The target is a bacterial protein containing a DUF4375 domain, and the sequence used here may be just one domain of it. Its site is mostly helical, bringing together an asparagine-rich stretch, the glycine-containing loop that follows it, and a later helix with both acidic and hydrophobic side chains.

Target sequence: MNKLDAQSVIEELEAEINNGGLDQYFTNSAGDRAHQAVRALRAVRAEHTATIIERAIAKFPNALVPGERDLRLDILEDLSPHGDLFAAEDAAFLEYRDDLAGLVAAYLERT

The binder is a nanobody of 113 residues, which starts as: QVQLQESGGGLVQAGGSLRLSCAASGNISGILYYGWYRQAPGKEREFVAAILRIGKILYADSVKGRFTISRDNAKNTVYLQMNSLKPEDTAVYYCASNYGEYWGQGTQVTVSS

Co-folded model of the target and the binder:
């Protein structure tokens, strides 16, 4: 994963969660890259945040988030009919235990 | 570009109530969420409650059923209604927004037994 892709994936994740939480993230096109987002978070050393997103992903069957949005939406209707499945992960993410902006900036400079 | 100002803190007896306010100014059209956090002496900052842009509301387990977050868009203000207060709620309460970038100065809440 190149540096600009890692930055883009993390920024998209962050914007969706700040706006409407992980349920919105998985509903929208940003959710197509959910597994890439975990890899990007670990690449920038955002380990607390990566663990939070992995917990959310683990709620999908076989811990697999479909890249195809229509399939993902069908799964979400079954798992999260009230949009509250990821409330604990949303709260944990918003703690900002990782300085995401700082970690991304350091990552871009390192290589 | 966003300024946040907390108010409404003070001293209250256990079982009592307080209402905190967070007034936003500056580039308020870009605000994505409002969060309430608190920090007691010698402890790490912890999440309390948030209201997201789309109106989704989140609470920490320790405050569910006692605290209520609400938003008045006409006044660009977010409120934290704190009921059934306990000594363990004693902390400095902070308002924050957008990626944890903007923080208020904090307002002290002290709950005596």

Residues are numbered sequentially along each chain, not by an antibody scheme. All structures and outcomes here are computed predictions, untested by experiment. Each variant is compared with the current lead, the best design so far.

## Valine at 58

If we make L58V in the binder's CDR2, does it hold the target any differently? Yes, it is predicted to hold on better. Leucine lies against the target's A87 and D90, whereas valine leaves A87, keeps D90 and gains A91 and L94. The shorter side chain probably lets this strand settle against the hydrophobic part of the helix. This variant becomes the current lead.

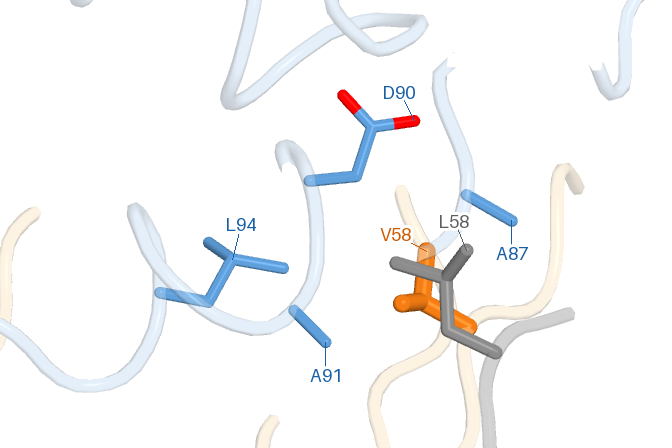
L58V beside the target's A87, D90, A91 and L94, with the old side chain gray, the new one orange and target residues blue. In every panel, a dashed line is a polar contact in that particular model; the text counts only contacts that most of the models share.

## Methionine at 33

Were the binder to carry Y33M, how would it fare? Likely worse than the current lead. This CDR1 tyrosine spans the target's N18 and L94, while methionine touches only N18. It also has no hydroxyl, so it may be a poor partner for that polar amide. Y33 stays.

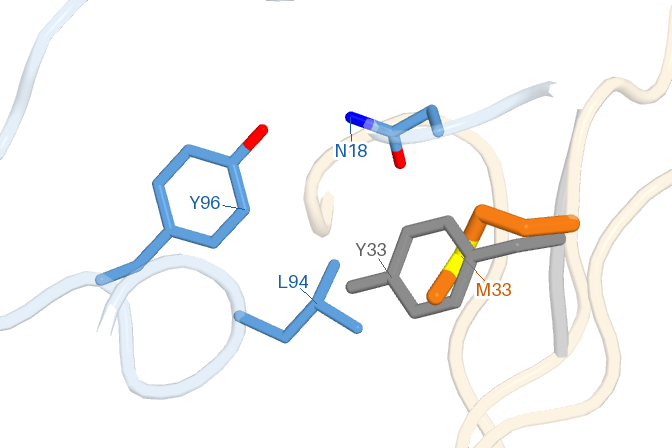
Y33M with the target's N18, L94 and Y96.

## Leucine at 53

Would R53L loosen the binder's grip? Yes, the predicted grip is far weaker. In CDR2, R53 rests against the target's N19, and their backbones share a hydrogen bond. With leucine, the binder cannot be placed reliably. A hydrophobic side chain may suit this polar spot poorly, so arginine stays.

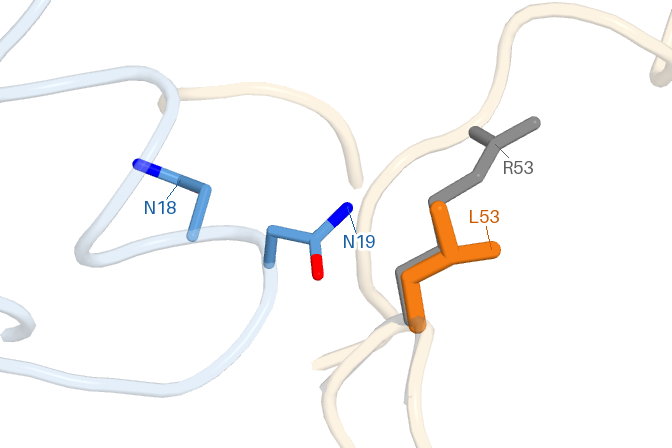
R53L with the target's N18 and N19.

## Threonine at 54

Which way does I54T shift affinity? Sharply downward, by prediction. The CDR2 isoleucine covers the target's N19 and G20 and forms a backbone-to-backbone hydrogen bond with N19. Threonine keeps those N19 contacts and even adds a hydrogen bond to its backbone, but loses G20. Covering the glycine seems to be worth more than the added bond, and the swap is dropped.

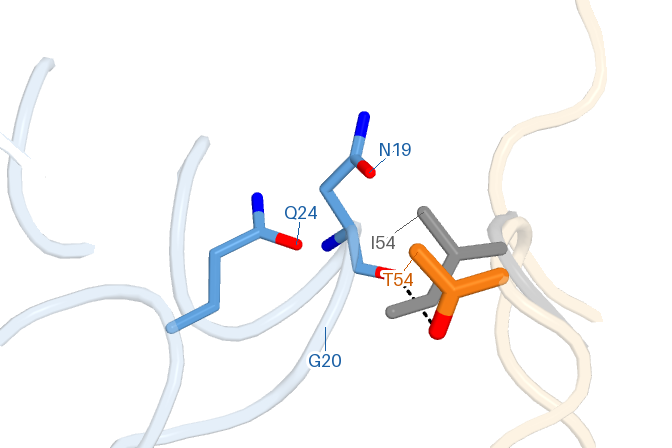
I54T with the target's N19, G20 and Q24.

## Phenylalanine at 58

If you tried V58F, what would you anticipate for binding? A large predicted decline. Valine fits against the target's D90, A91 and L94, but phenylalanine leaves the complex without a dependable arrangement. Since valine also outdoes leucine, space here is probably tight, and a ring may push the binder off the helix. We keep V58.

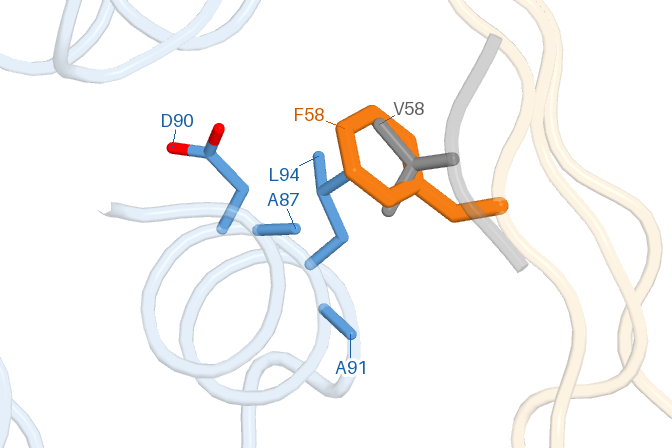
V58F with the target's A87, D90, A91 and L94.

## Valine at 53

Is R53V an improvement on the current lead? No, it is predicted to be a long step backward. Arginine's contact and backbone bond with the target's N19 again give way to an uncertain placement. Valine is smaller than leucine, so the trouble is more plausibly branched, hydrophobic character than size alone. R53 remains.

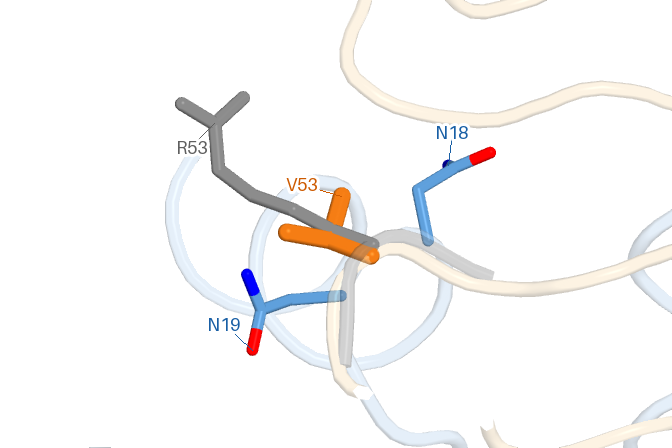
R53V with the target's N18 and N19.

## Serine at 99

With Y99S in CDR3, does the binder hold on any differently? Yes, its computed hold is better. In the current lead, tyrosine leans on the target's E14, N18 and Y96, while serine only grazes N18. These contacts do not explain the gain, though removing a bulky ring may let the loop sit more comfortably. The current lead now carries L58V+Y99S.

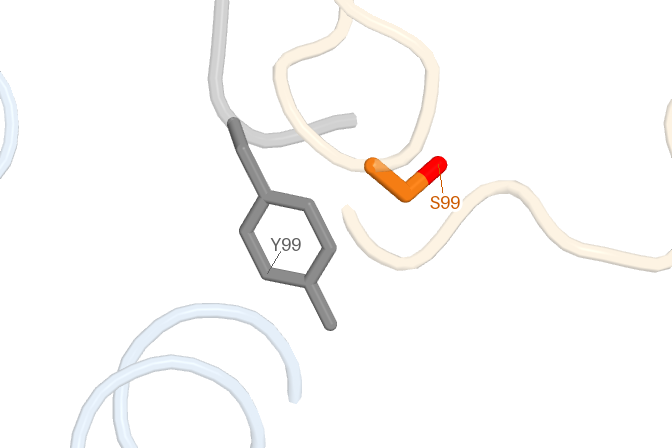
Y99S, with the old binder laid onto the new pose and no target residue near enough to draw.

## Threonine at 54, with S99 present

How would I54T fare now that CDR3 has changed? Likely far worse than the current lead. As before, threonine adds a hydrogen bond to the backbone of the target's N19 and gives up isoleucine's contact with G20. The repeat suggests a local cause, unrelated to the binder's residue 99. I54 stays.

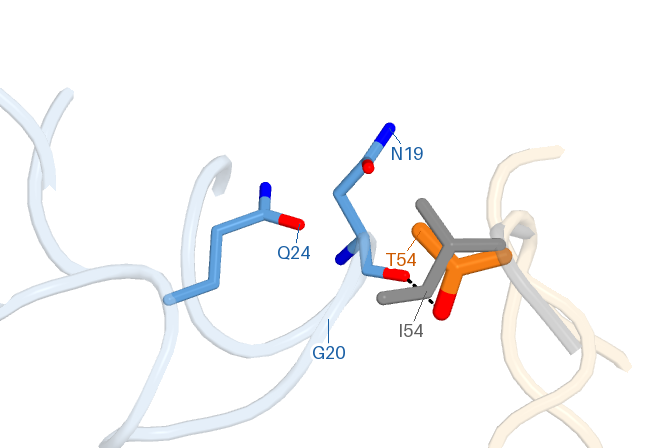
I54T in the S99 binder, with the target's N19, G20 and Q24.

## Glycine at 53

Would the R53G variant lose grip? Yes, its grip is expected to loosen. Glycine keeps the backbone bond to the target's N19 and adds one to N18, but has no side chain to rest on N19. Elsewhere, the binder's L32 loses contact with the target's N18, and its R45 loses a hydrogen bond to the backbone of the target's E95.

The setback is milder than with leucine or valine. Arginine therefore appears to help, while a branched hydrophobic group seems more harmful than no side chain at all. The current lead is unchanged.

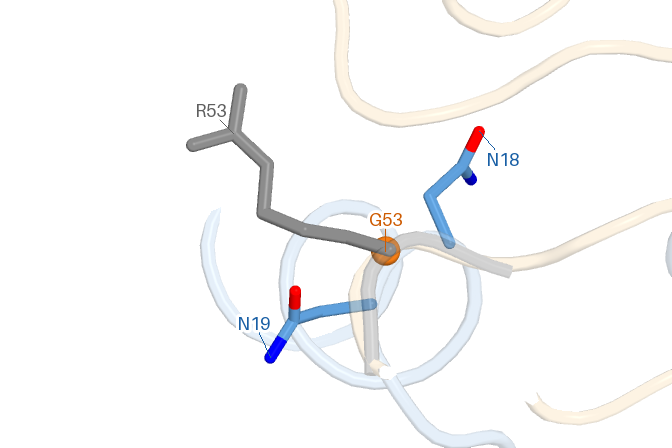
R53G with the target's N18 and N19.

## Glutamate at 56

In which direction does K56E move affinity? Predicted affinity falls steeply. This CDR2 lysine forms a salt bridge with the target's D90 and a hydrogen bond to the backbone of its G83. With glutamate, no trustworthy complex emerges. Reversing the charge presumably turns attraction to D90 into repulsion, and a carboxylate cannot donate a hydrogen bond to a backbone carbonyl. We keep K56.

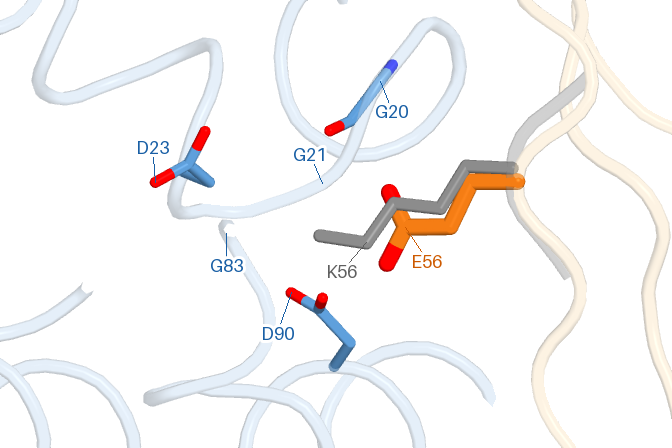
K56E with the target's G20, G21, D23, G83 and D90.

## Lysine at 52

What would you expect of binding after L52K? The prediction is a severe decline. The CDR2 leucine nestles against the target's N18, N19 and G20, and with lysine the binder finds no convincing position. Those target residues are uncharged, so lysine would probably shed water without gaining a salt bridge in return. L52 stays.

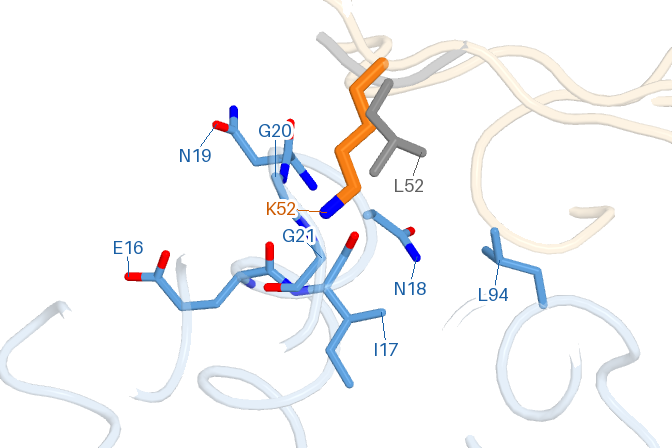
L52K laid onto the earlier design's pose, with the target's E16 through G21 and L94.

## Arginine at 52

Does L52R improve on the current lead? No, its modelled binding is much worse. Leucine's fit against the target's N18, N19 and G20 is again replaced by a doubtful placement. Arginine offers more hydrogen bond donors than lysine, but both are long and charged, and this spot seems to favor something compact and nonpolar. The swap is discarded.

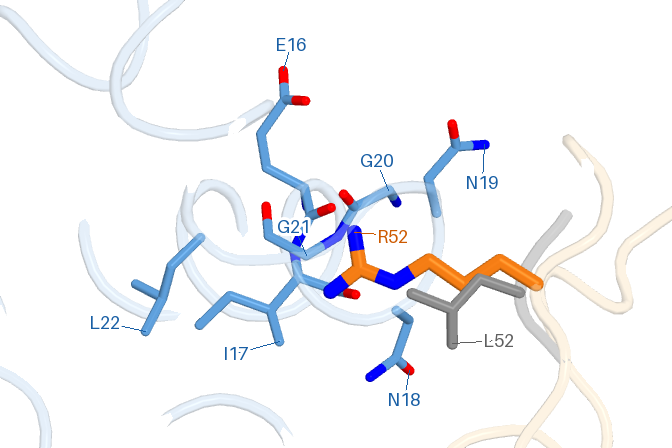
L52R laid onto the earlier design's pose, with the target's E16 through L22.

## Histidine at 56

Does K56H change how well the binder holds on? Yes, it is predicted to lose much of its hold. Histidine makes a hydrogen bond to the target's D90, but the salt bridge and the bond to the target's G83 backbone are gone. Being shorter and mostly neutral, it probably lacks both the reach and the charge needed here. Lysine remains.

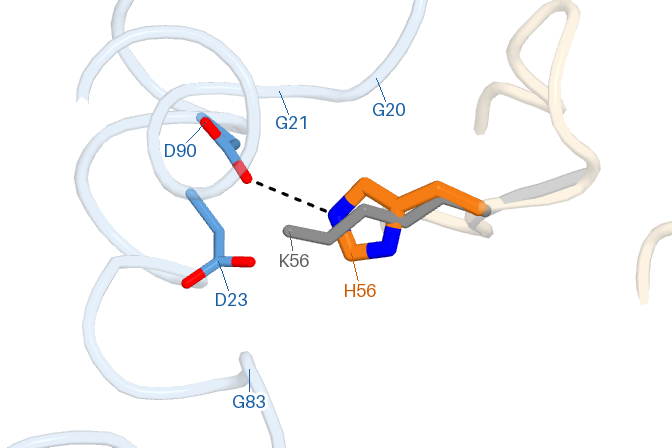
K56H with the target's G20, G21, D23, G83 and D90.

## Asparagine at 59

Were the binder to carry Y59N, how would it compare? Likely on par with the current lead. At this CDR2 position, both tyrosine and asparagine merely brush the target's A91, so there seems little to gain or lose. The swap is not carried forward.

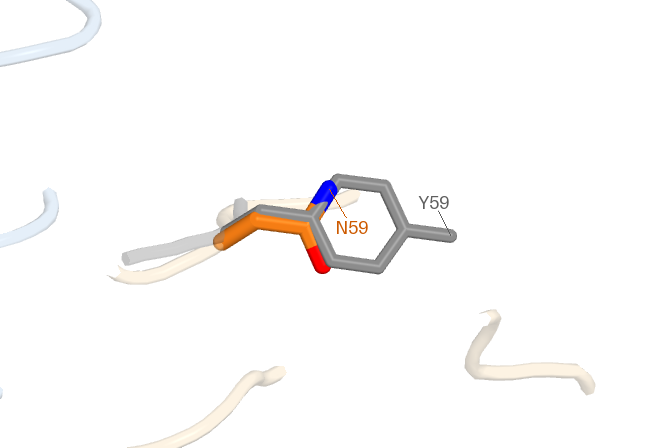
Y59N, with no target residue near enough to draw.

## Leucine at 54

If I54L were made, would the grip slacken? Yes, the computed grip is looser. Leucine keeps isoleucine's contact and backbone bond with the target's N19 but misses G20. Next door, the binder's R53 shifts its backbone bond from the target's N19 to N18.

Leucine costs less than threonine, which suggests that hydrophobicity helps. Yet it has the same atoms as isoleucine, so the position of the branch apparently matters too. I54 stays.

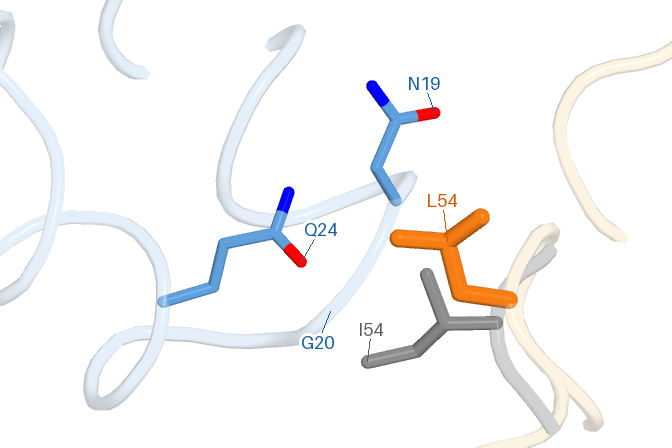
I54L with the target's N19, G20 and Q24.

## Leucine at 100

Which way does G100L push affinity? Upward, in the prediction. This CDR3 glycine has no lasting contact with the target, whereas leucine lies against the target's Y96. The binder's framework R45 also gains a hydrogen bond to the Y96 backbone. Pairing a hydrophobic side chain with that ring plausibly extends the interface and steadies its edge. The current lead becomes L58V+Y99S+G100L.

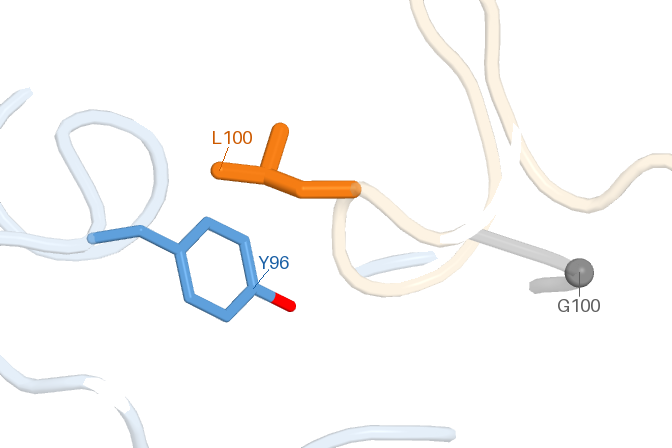
G100L beside the target's Y96, with the old binder laid onto the new pose.

## Serine at 33

If you tried Y33S, what would happen to binding? Essentially no change is predicted. Serine gives up tyrosine's contact with the target's L94, but still touches N18 and now hydrogen bonds to it. The binder's L52 and N98 also gain contact with the target's N18, and R53 gains a backbone bond to it, while S99 loses its own.

These gains may offset the losses. Methionine also loses L94 but adds no hydrogen bond, which could explain why it fares worse. With no net benefit, we keep Y33.

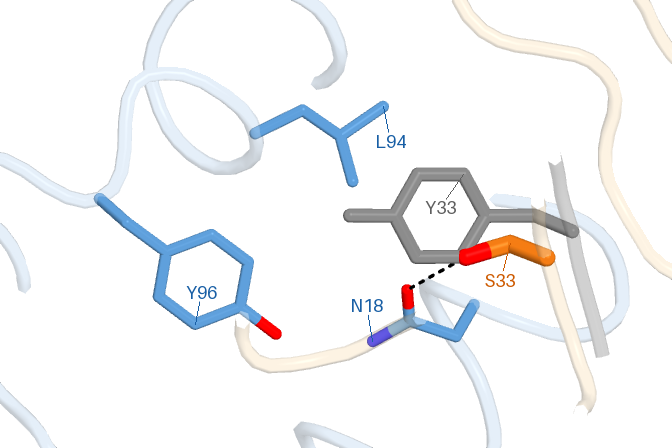
Y33S with the target's N18, L94 and Y96.

## Tryptophan at 100

Is L100W an improvement on the current lead? No, it is a predicted step backward. Unlike leucine, tryptophan makes no consistent contact with the target's Y96. The binder's Y33 and S99 touch that residue instead, and L52 meets the target's N18, but S99 loses the hydrogen bonds it makes in the current lead to the target's E14 and N18. The large ring probably displaces the loop, so L100 stays.

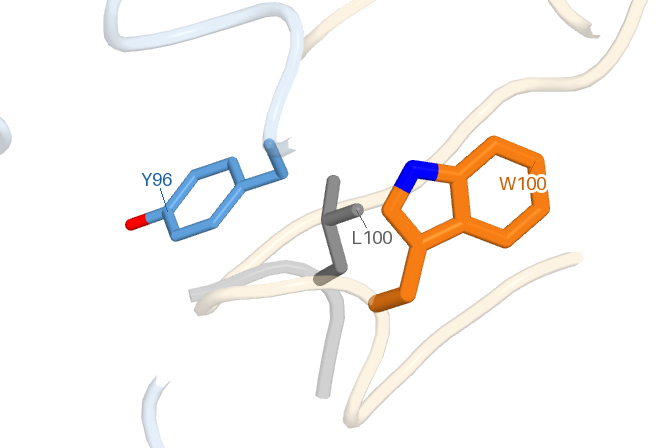
L100W with the target's Y96.

## The resulting design

The best design overall is L58V+Y99S+G100L. It is predicted to bind far better than the starting nanobody, and its interface is modelled with confidence.

Its sequence is: QVQLQESGGGLVQAGGSLRLSCAASGNISGILYYGWYRQAPGKEREFVAAILRIGKIVYADSVKGRFTISRDNAKNTVYLQMNSLKPEDTAVYYCASNSLEYWGQGTQVTVSS

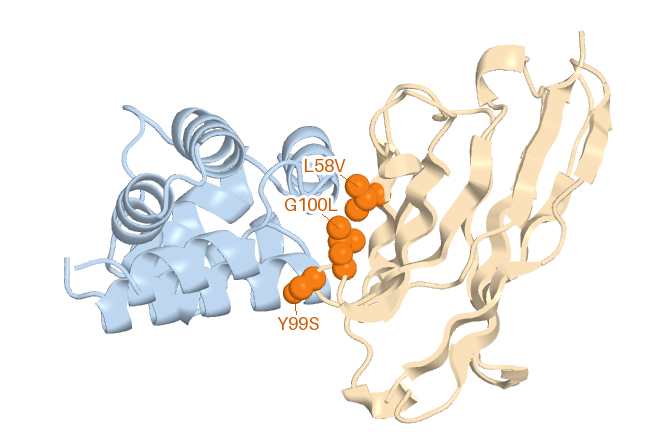
The whole final complex, with the target pale blue, the binder pale orange and the side chains that differ from the start shown as orange spheres.

## What this target wants

The predictions favor an interface anchored by CDR2. Against the target's N19 and G20, the binder does best with compact, nonpolar L52, long, polar R53 and an isoleucine at 54 that covers the glycine, with the backbones of 53 and 54 bonded to N19. At 56, lysine supplies the charge and reach to link the target's D90 and G83. At 58, small, hydrophobic valine suits the target's A91 and L94.

In CDR3, the predictions favor a small serine at 99 near the target's E14 and N18, and a medium-sized leucine at 100 against its Y96. Binder position 33 accepts tyrosine or serine, both bearing a hydroxyl, and 59 tolerates asparagine. The binder's L32 touches the target's N18, and its framework Y37, R45 and F47 engage the target from A91 to Y96, though no swap tests them.

The changes to avoid, by these predictions, are positive charge at 52, branched hydrophobic residues or glycine at 53, threonine or leucine at 54, an acid or histidine at 56, methionine at 33, and large rings at 58, 99 or 100.